# A minibinder against a cyanobacterial WD40 repeat protein

The binder covers a largely hydrophobic stretch of β-strands and adjoining loops on a WD40 repeat domain-containing protein from Cyanophyceae, meeting it with two strands and two helices from a 63-residue chain. All structures and binding outcomes described here come from computational prediction, not from measurement.

Target sequence: WVNAIALTPDGKTVISGSDDNTIKIWDVETGAQKFTLTGHSYWVNAIALTPDGKTVISGSWDKTIKIWDVVTGAQKFTLTGHSNSVNAIALTPDGKTVISGSWDKTIKIWDVETRKEIATFTGEYSIQCCAVTADAIVAGESSGRLHFLRFQGR

Starting binder: MIVLNVEGIIIQVPEDKLKEIIRLFKYAHRSLAEKYKDADDETVDLISKLSAIVIALEEELAQ

This is the structural model for those sequences.
């Protein structure tokens, strides 16, 4: 099953994450599968795309986040720290900050350039989804509880 | 910012870009649907979810 879909800002590329553990990059005009990105060892549940459309960030049941180059199909980095499945990925509009939600009951905040975890928020239950604005994070737990987190400083 | 859950797919769209993003998803759906007529289950699922995203975003625009 397809679990995640993103579209590049120019509308020329679709990116899909799947239960076959891969991310596929599709050329819209031709319909060609340009790349199949392998490296995750379990289902790809979430993806986010940088504002320039050149970088994909994926979250997986393999407990990792991976950063990929859309143009080349290359895996660039792996972010580790979650102790269970990564279910949700969001990216701030400036493309500098990744937010991840996990079955380990945490929301983690990562700096894209340094690839370091910069903050962790712990809820009571698994994190199922998240979204982000320029200055706020919204995340949903399996219980239905919502968390609203504001960025401090920048 | 508009945030939707469409069949398990989280879609996040700036309100001022809603019309443009609808147009881009419509084109992507049409293009892939025309290229893949007897596709495997995953490709069919992708195309179906692209259609569902368009419908959900159009409903947001009508509000």
């Amino acid at each position: 099953w397809v679990n995640a879909i993103a579209l590049t800002p120019d509308g020329k590329t679709v990116i899909s994450g799947s239960d076959d553990n891969t991310i596929k990059i599709w050329d819209v005009e031709t319909g060609a599968q340009k790349f199949t990105l392998t490296g995750h060892s379990y289902w790809v549940n979430a993806i986010a795309l940088t504002p320039d459309g050149k970088t994909v960030i994926s979250g997986s049941w393999d407990k990792t986040i991976k950063i990929w180059d859309v143009v080349t199909g290359a895996q660039k980095f792996t972010l580790t720290g979650h102790s269970n499945s990564v279910n949700a990925i969001a990216l701030t509009p400036d493309g500098k900050t990744v937010i991840s939600g996990s079955w380990d009951k945490t929301i983690k905040i990562w700096d894209v350039e340094t690839r370091k975890e910069i903050a962790t928020f712990t809820g009571e239950y698994s994190i199922q989804c998240c979204a982000v604005t320029a200055d706020a994070i919204v995340a949903g737990e399996s219980s239905g509880r919502l968390h609203f987190l504001r960025f401090q400083g920048r | 910012m508009i945030v939707l859950n469409v069949e398990g797919i989280i879609i996040q769209v700036p309100e001022d870009k809603l019309k443009e993003i609808i147009r881009l998803f419509k084109y992507a759906h049409r293009s892939l649907a025309e290229k893949y007529k007897d596709a495997d289950d995953e490709t069919v699922d992708l195309i179906s979810k692209l259609s569902a995203i368009v419908i959900a975003l159009e409903e947001e625009l009508a509000q």

Each variant adds one mutation to the baseline, the best design up to that point, and is compared with it.

## The binder's second strand and two helices

I10T, in strand 2, is predicted to weaken binding greatly. The isoleucine only grazes target C129 and C130, and with threonine the binder finds no reliable placement. So slight a contact hardly explains the loss; a smaller, more polar residue may instead unsettle the strand itself.

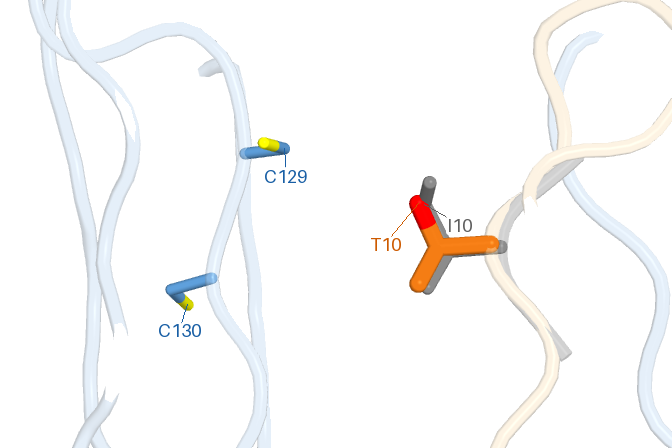
I10T overlaid on the earlier pose near target C129 and C130, with the old side chain gray, the new one orange and target residues blue. Only one of the repeated predictions is pictured each time, with dashes for its possible hydrogen bonds; the text goes by what most predictions agree on, which may be fewer bonds.

With F25Y, in helix 1, the modelled interface deteriorates. The phenylalanine rests against target L7, whereas the tyrosine variant has no well-defined binding mode. The added hydroxyl may be poorly suited to this nonpolar neighbour.

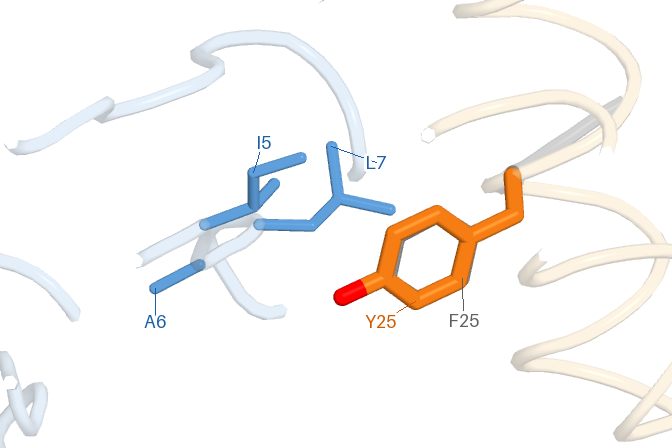
F25Y beside target I5, A6 and L7.

E42Y, in helix 2, is predicted to be strongly deleterious. The glutamate hydrogen-bonds to target S18 and forms a salt bridge with target K24, although it lies near the like charge of target D20. Tyrosine would remove that repulsion but also the salt bridge, and the variant cannot be placed with confidence. The carboxylate is probably worth more than it costs.

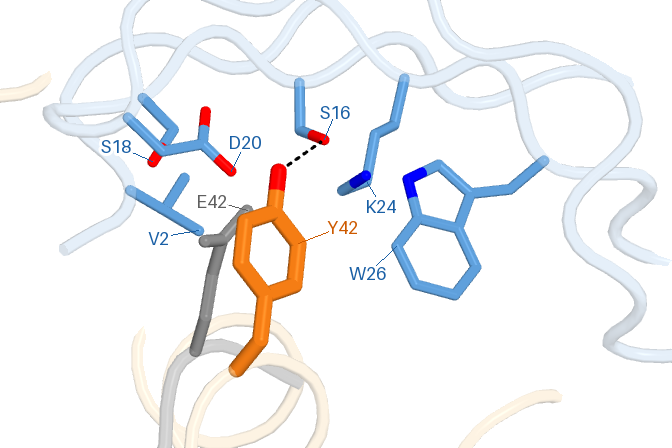
E42Y among target S18, D20, K24 and W26.

V44K, also in helix 2, outperforms the baseline in silico and replaces it. Neither valine nor lysine touches the target consistently, so contacts at this position do not explain the gain. Lysine favors helices more than β-branched valine and tolerates solvent better, which may stabilize the binder.

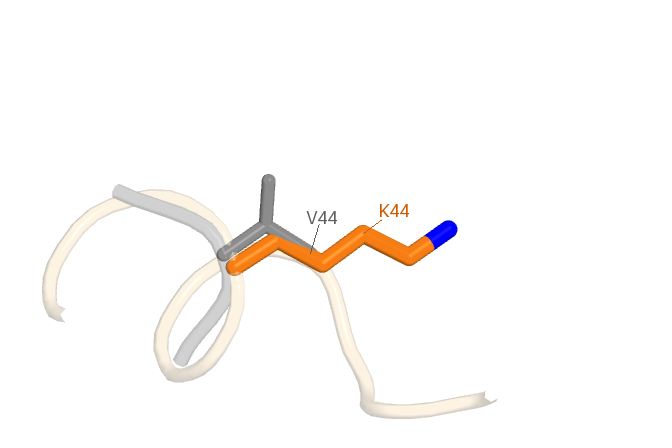
V44K, with no target residue close enough to be drawn.

## Helix 1 and the target loops

F25Y, now made on the baseline carrying K44, is predicted to weaken binding sharply. This time the tyrosine is modelled against target L7, as the phenylalanine was, and binder K35 gains contact with target G31. The contacts do not account for the decline, but both backgrounds suggest that the hydroxyl is unwelcome.

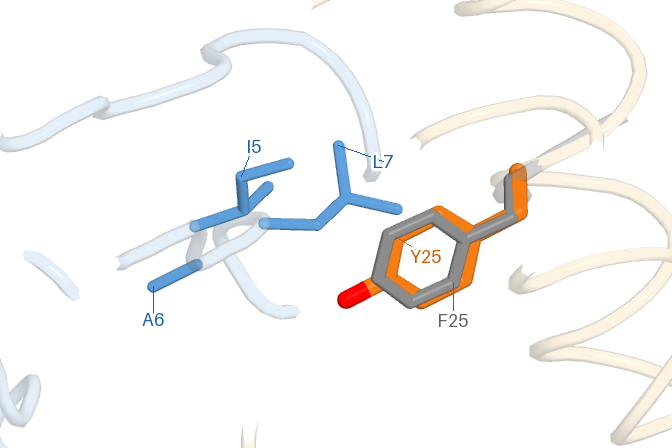
F25Y next to target I5, A6 and L7.

L24F underperforms in silico by a wide margin. The leucine touches target G11, and the larger ring extends to target L7 and D10 as well. Further along the helix, binder L32 shifts from target G31 to W26, while binder K35 gains G31 but loses T30 and its hydrogen bond to the E29 backbone. A rigid ring here may push the helix out of position.

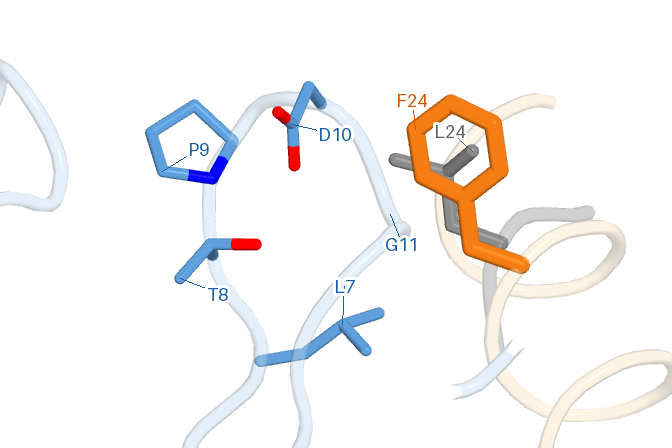
L24F against target L7, P9, D10 and G11.

The modelled interface deteriorates severely with A28I. The alanine lies against target V28, and no dependable complex emerges with isoleucine. The helix probably approaches too closely here to admit a branched side chain.

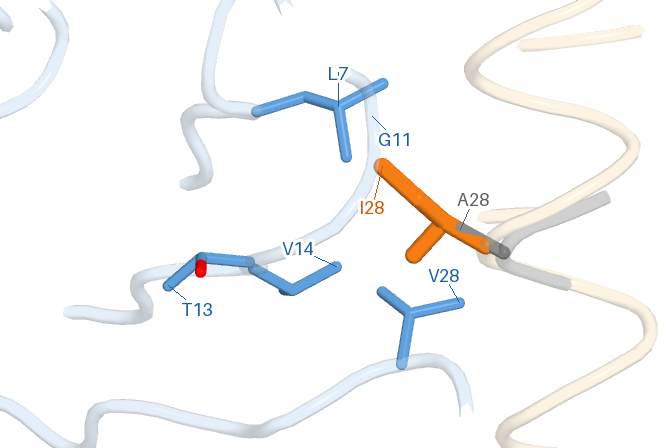
A28I overlaid on the earlier pose near target L7, V14 and V28.

L24K is predicted to be neutral, and the baseline keeps its leucine. The lysine retains the contact with target G11, adds D10 and hydrogen-bonds to the P9 backbone, while binder Y27 loses its hydrogen bond to target E29. These changes may offset one another. The position seems to accept a flexible side chain, charged or not, more readily than an aromatic ring.

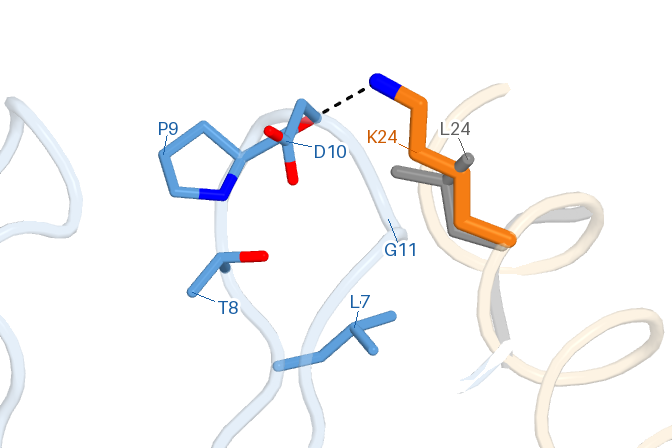
L24K beside target P9, D10 and G11.

## Around the target's first strand and W26

T43Q, in helix 2, leaves predicted binding essentially unchanged and is not retained. Glutamine lies against target W26 just as threonine does. Amid several small rearrangements, binder E42 loses its hydrogen bond to target S18 but packs more closely with target K24. Either polar residue appears adequate at this edge of the tryptophan.

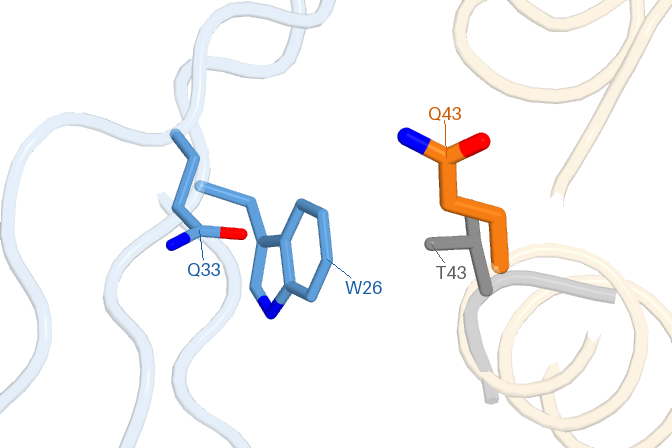
T43Q near target W26 and Q33.

K49R, later in the same helix, is predicted to be deleterious. Arginine preserves the lysine's hydrogen bond to the backbone of target V2 and, together with binder L50, comes into contact with target I5. Binder I9, however, loses contact with V2. The bulkier guanidinium group may crowd this corner, so added contacts need not mean a better fit.

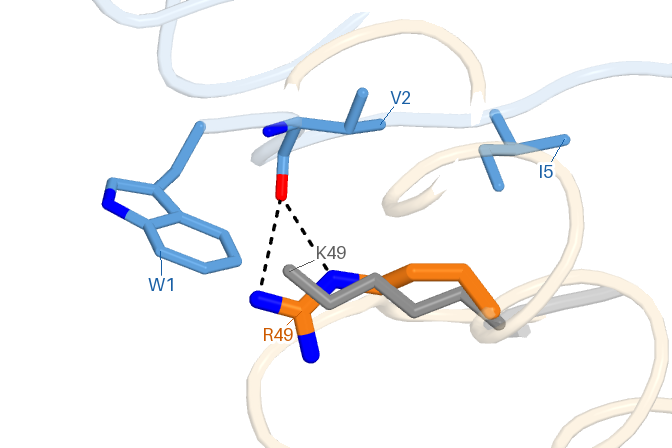
K49R alongside target W1, V2 and I5.

I9M, in strand 2, underperforms the baseline in silico. The isoleucine lies along target V2, N3, A4 and I5, and methionine keeps all but V2. A β-branched residue suits a strand and probably fills this space more snugly than a flexible, unbranched one.

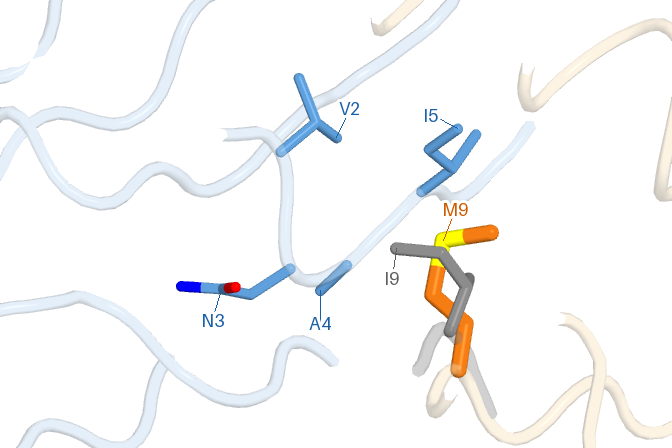
I9M along target V2, N3, A4 and I5.

L46Q is predicted to weaken binding drastically. From the middle of helix 2, the leucine nestles among target V2, I5 and W26, and with glutamine the binder's position becomes uncertain. Burying a polar amide among these hydrophobic side chains is likely to be costly.

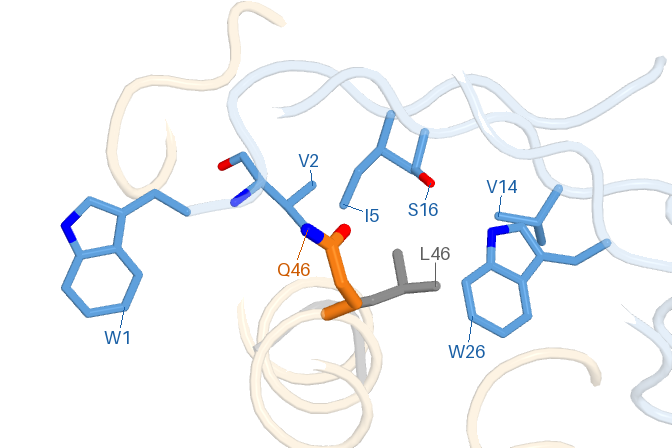
L46Q overlaid on the earlier pose among target V2, I5, V14 and W26.

With Y36N, in the loop between the helices, the modelled interface improves, and the mutation joins V44K in the baseline. Asparagine keeps the hydrogen bond to the backbone of target G31 but gives up the tyrosine's packing against W26 and G31. Binder L32 now reaches target W26 and V28, and binder K35 reaches G31. Removing the ring may let helix 1 settle against the target, although similar contacts appear in variants that bring no gain.

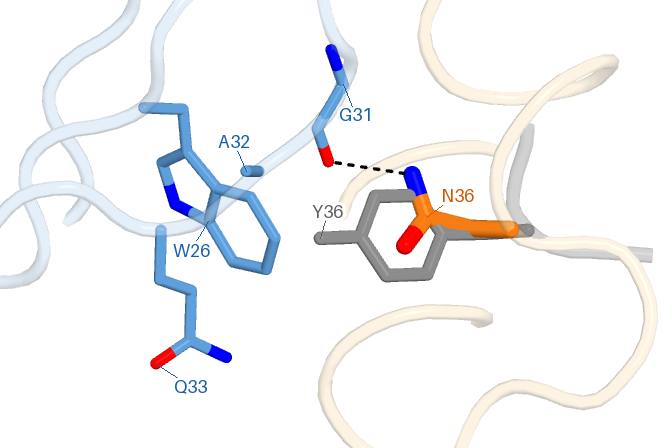
Y36N near target W26, G31 and Q33.

## The hydrophobic patch and its margins

L46W is predicted to be highly deleterious. In the current baseline, the leucine is enclosed by target V2, I5, V14, S16 and W26, and the tryptophan variant yields no credible arrangement of the complex. The indole is hydrophobic but probably too large for the pocket.

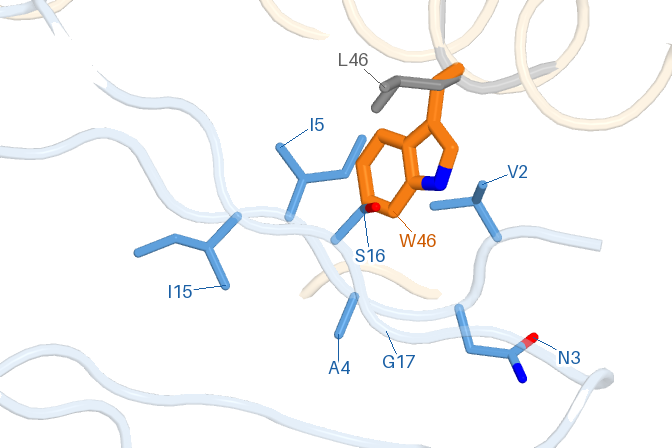
L46W overlaid on the earlier pose near target V2, I5 and S16.

L46I also underperforms in silico, though less severely. Isoleucine still meets target V2, S16 and W26 but no longer reaches I5 or V14, and V2 gains contact with binder D45 while losing binder I9. Since the isomers differ in branching, this pocket appears to select for shape as well as size and hydrophobicity.

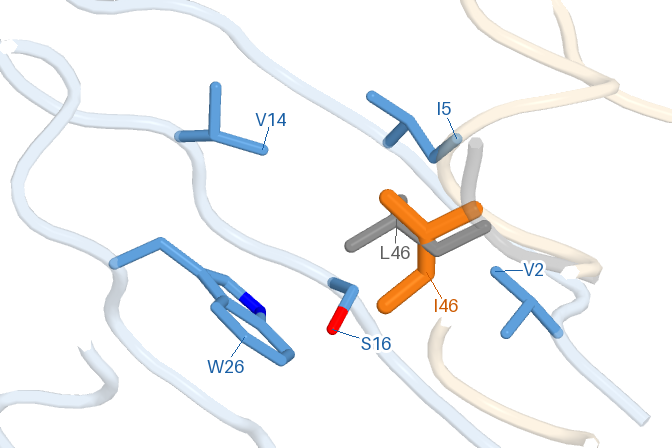
L46I among target V2, I5, V14, S16 and W26.

E20F, in helix 1, is predicted to weaken binding. The glutamate has no persistent partner on the target, and phenylalanine merely brushes target P9. The mutation probably leaves a hydrophobic ring exposed with little packing in return.

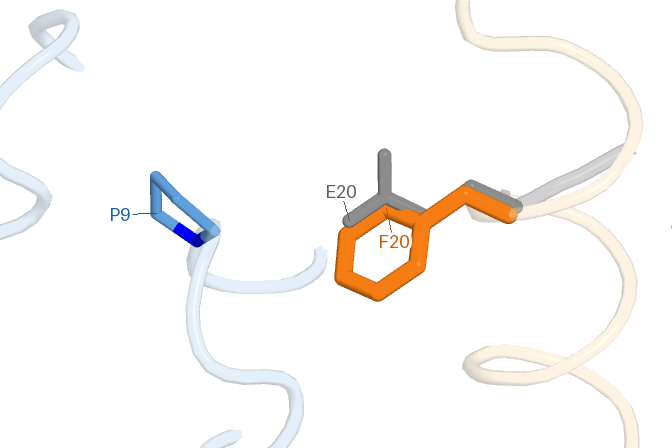
E20F near target P9.

The modelled interface deteriorates markedly with I53Y, in helix 2. Tyrosine touches target I5 as isoleucine does, but binder I9 loses contact with target V2. The ring may disturb the packing between helix and strand, though this small contact change does not fully explain so large an effect.

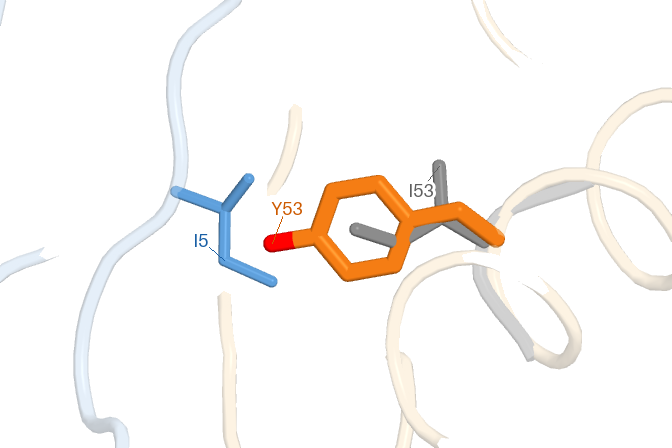
I53Y beside target I5.

## What the target favors

The best design overall carries V44K and Y36N. It far outperforms the starting binder in silico, and its interface is predicted with confidence.

Final binder: MIVLNVEGIIIQVPEDKLKEIIRLFKYAHRSLAEKNKDADDETKDLISKLSAIVIALEEELAQ

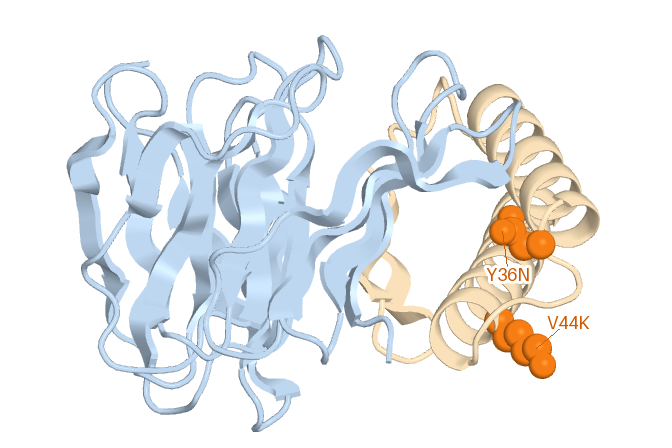
The final complex, with the target pale blue, the binder pale orange and the side chains changed by V44K and Y36N as orange spheres.

The predictions favor closely fitted aliphatic residues over the patch formed by target V2, I5, V14 and W26: leucine at binder position 46, flanked by isoleucines at 9 and 53. They also favor isoleucine at binder position 10, phenylalanine at 25 against target L7, and a small alanine at 28 against target V28.

Around this core, the preferred polar residues on the binder are E42, paired with target K24 and S18, and K49 and N36, which hydrogen-bond to the target backbone at V2 and G31. Lysine is favored over valine at binder position 44, away from the target. There is some latitude at 24, which accepts leucine or lysine, and at 43, which accepts threonine or glutamine.

The models argue against polar groups at binder positions 10, 25 and 46, extra bulk at 28, 46 and 49, and new aromatic rings at 20, 24, 42 and 53. On this surface, they favor side chains that fit the available space over those that simply touch more of the target.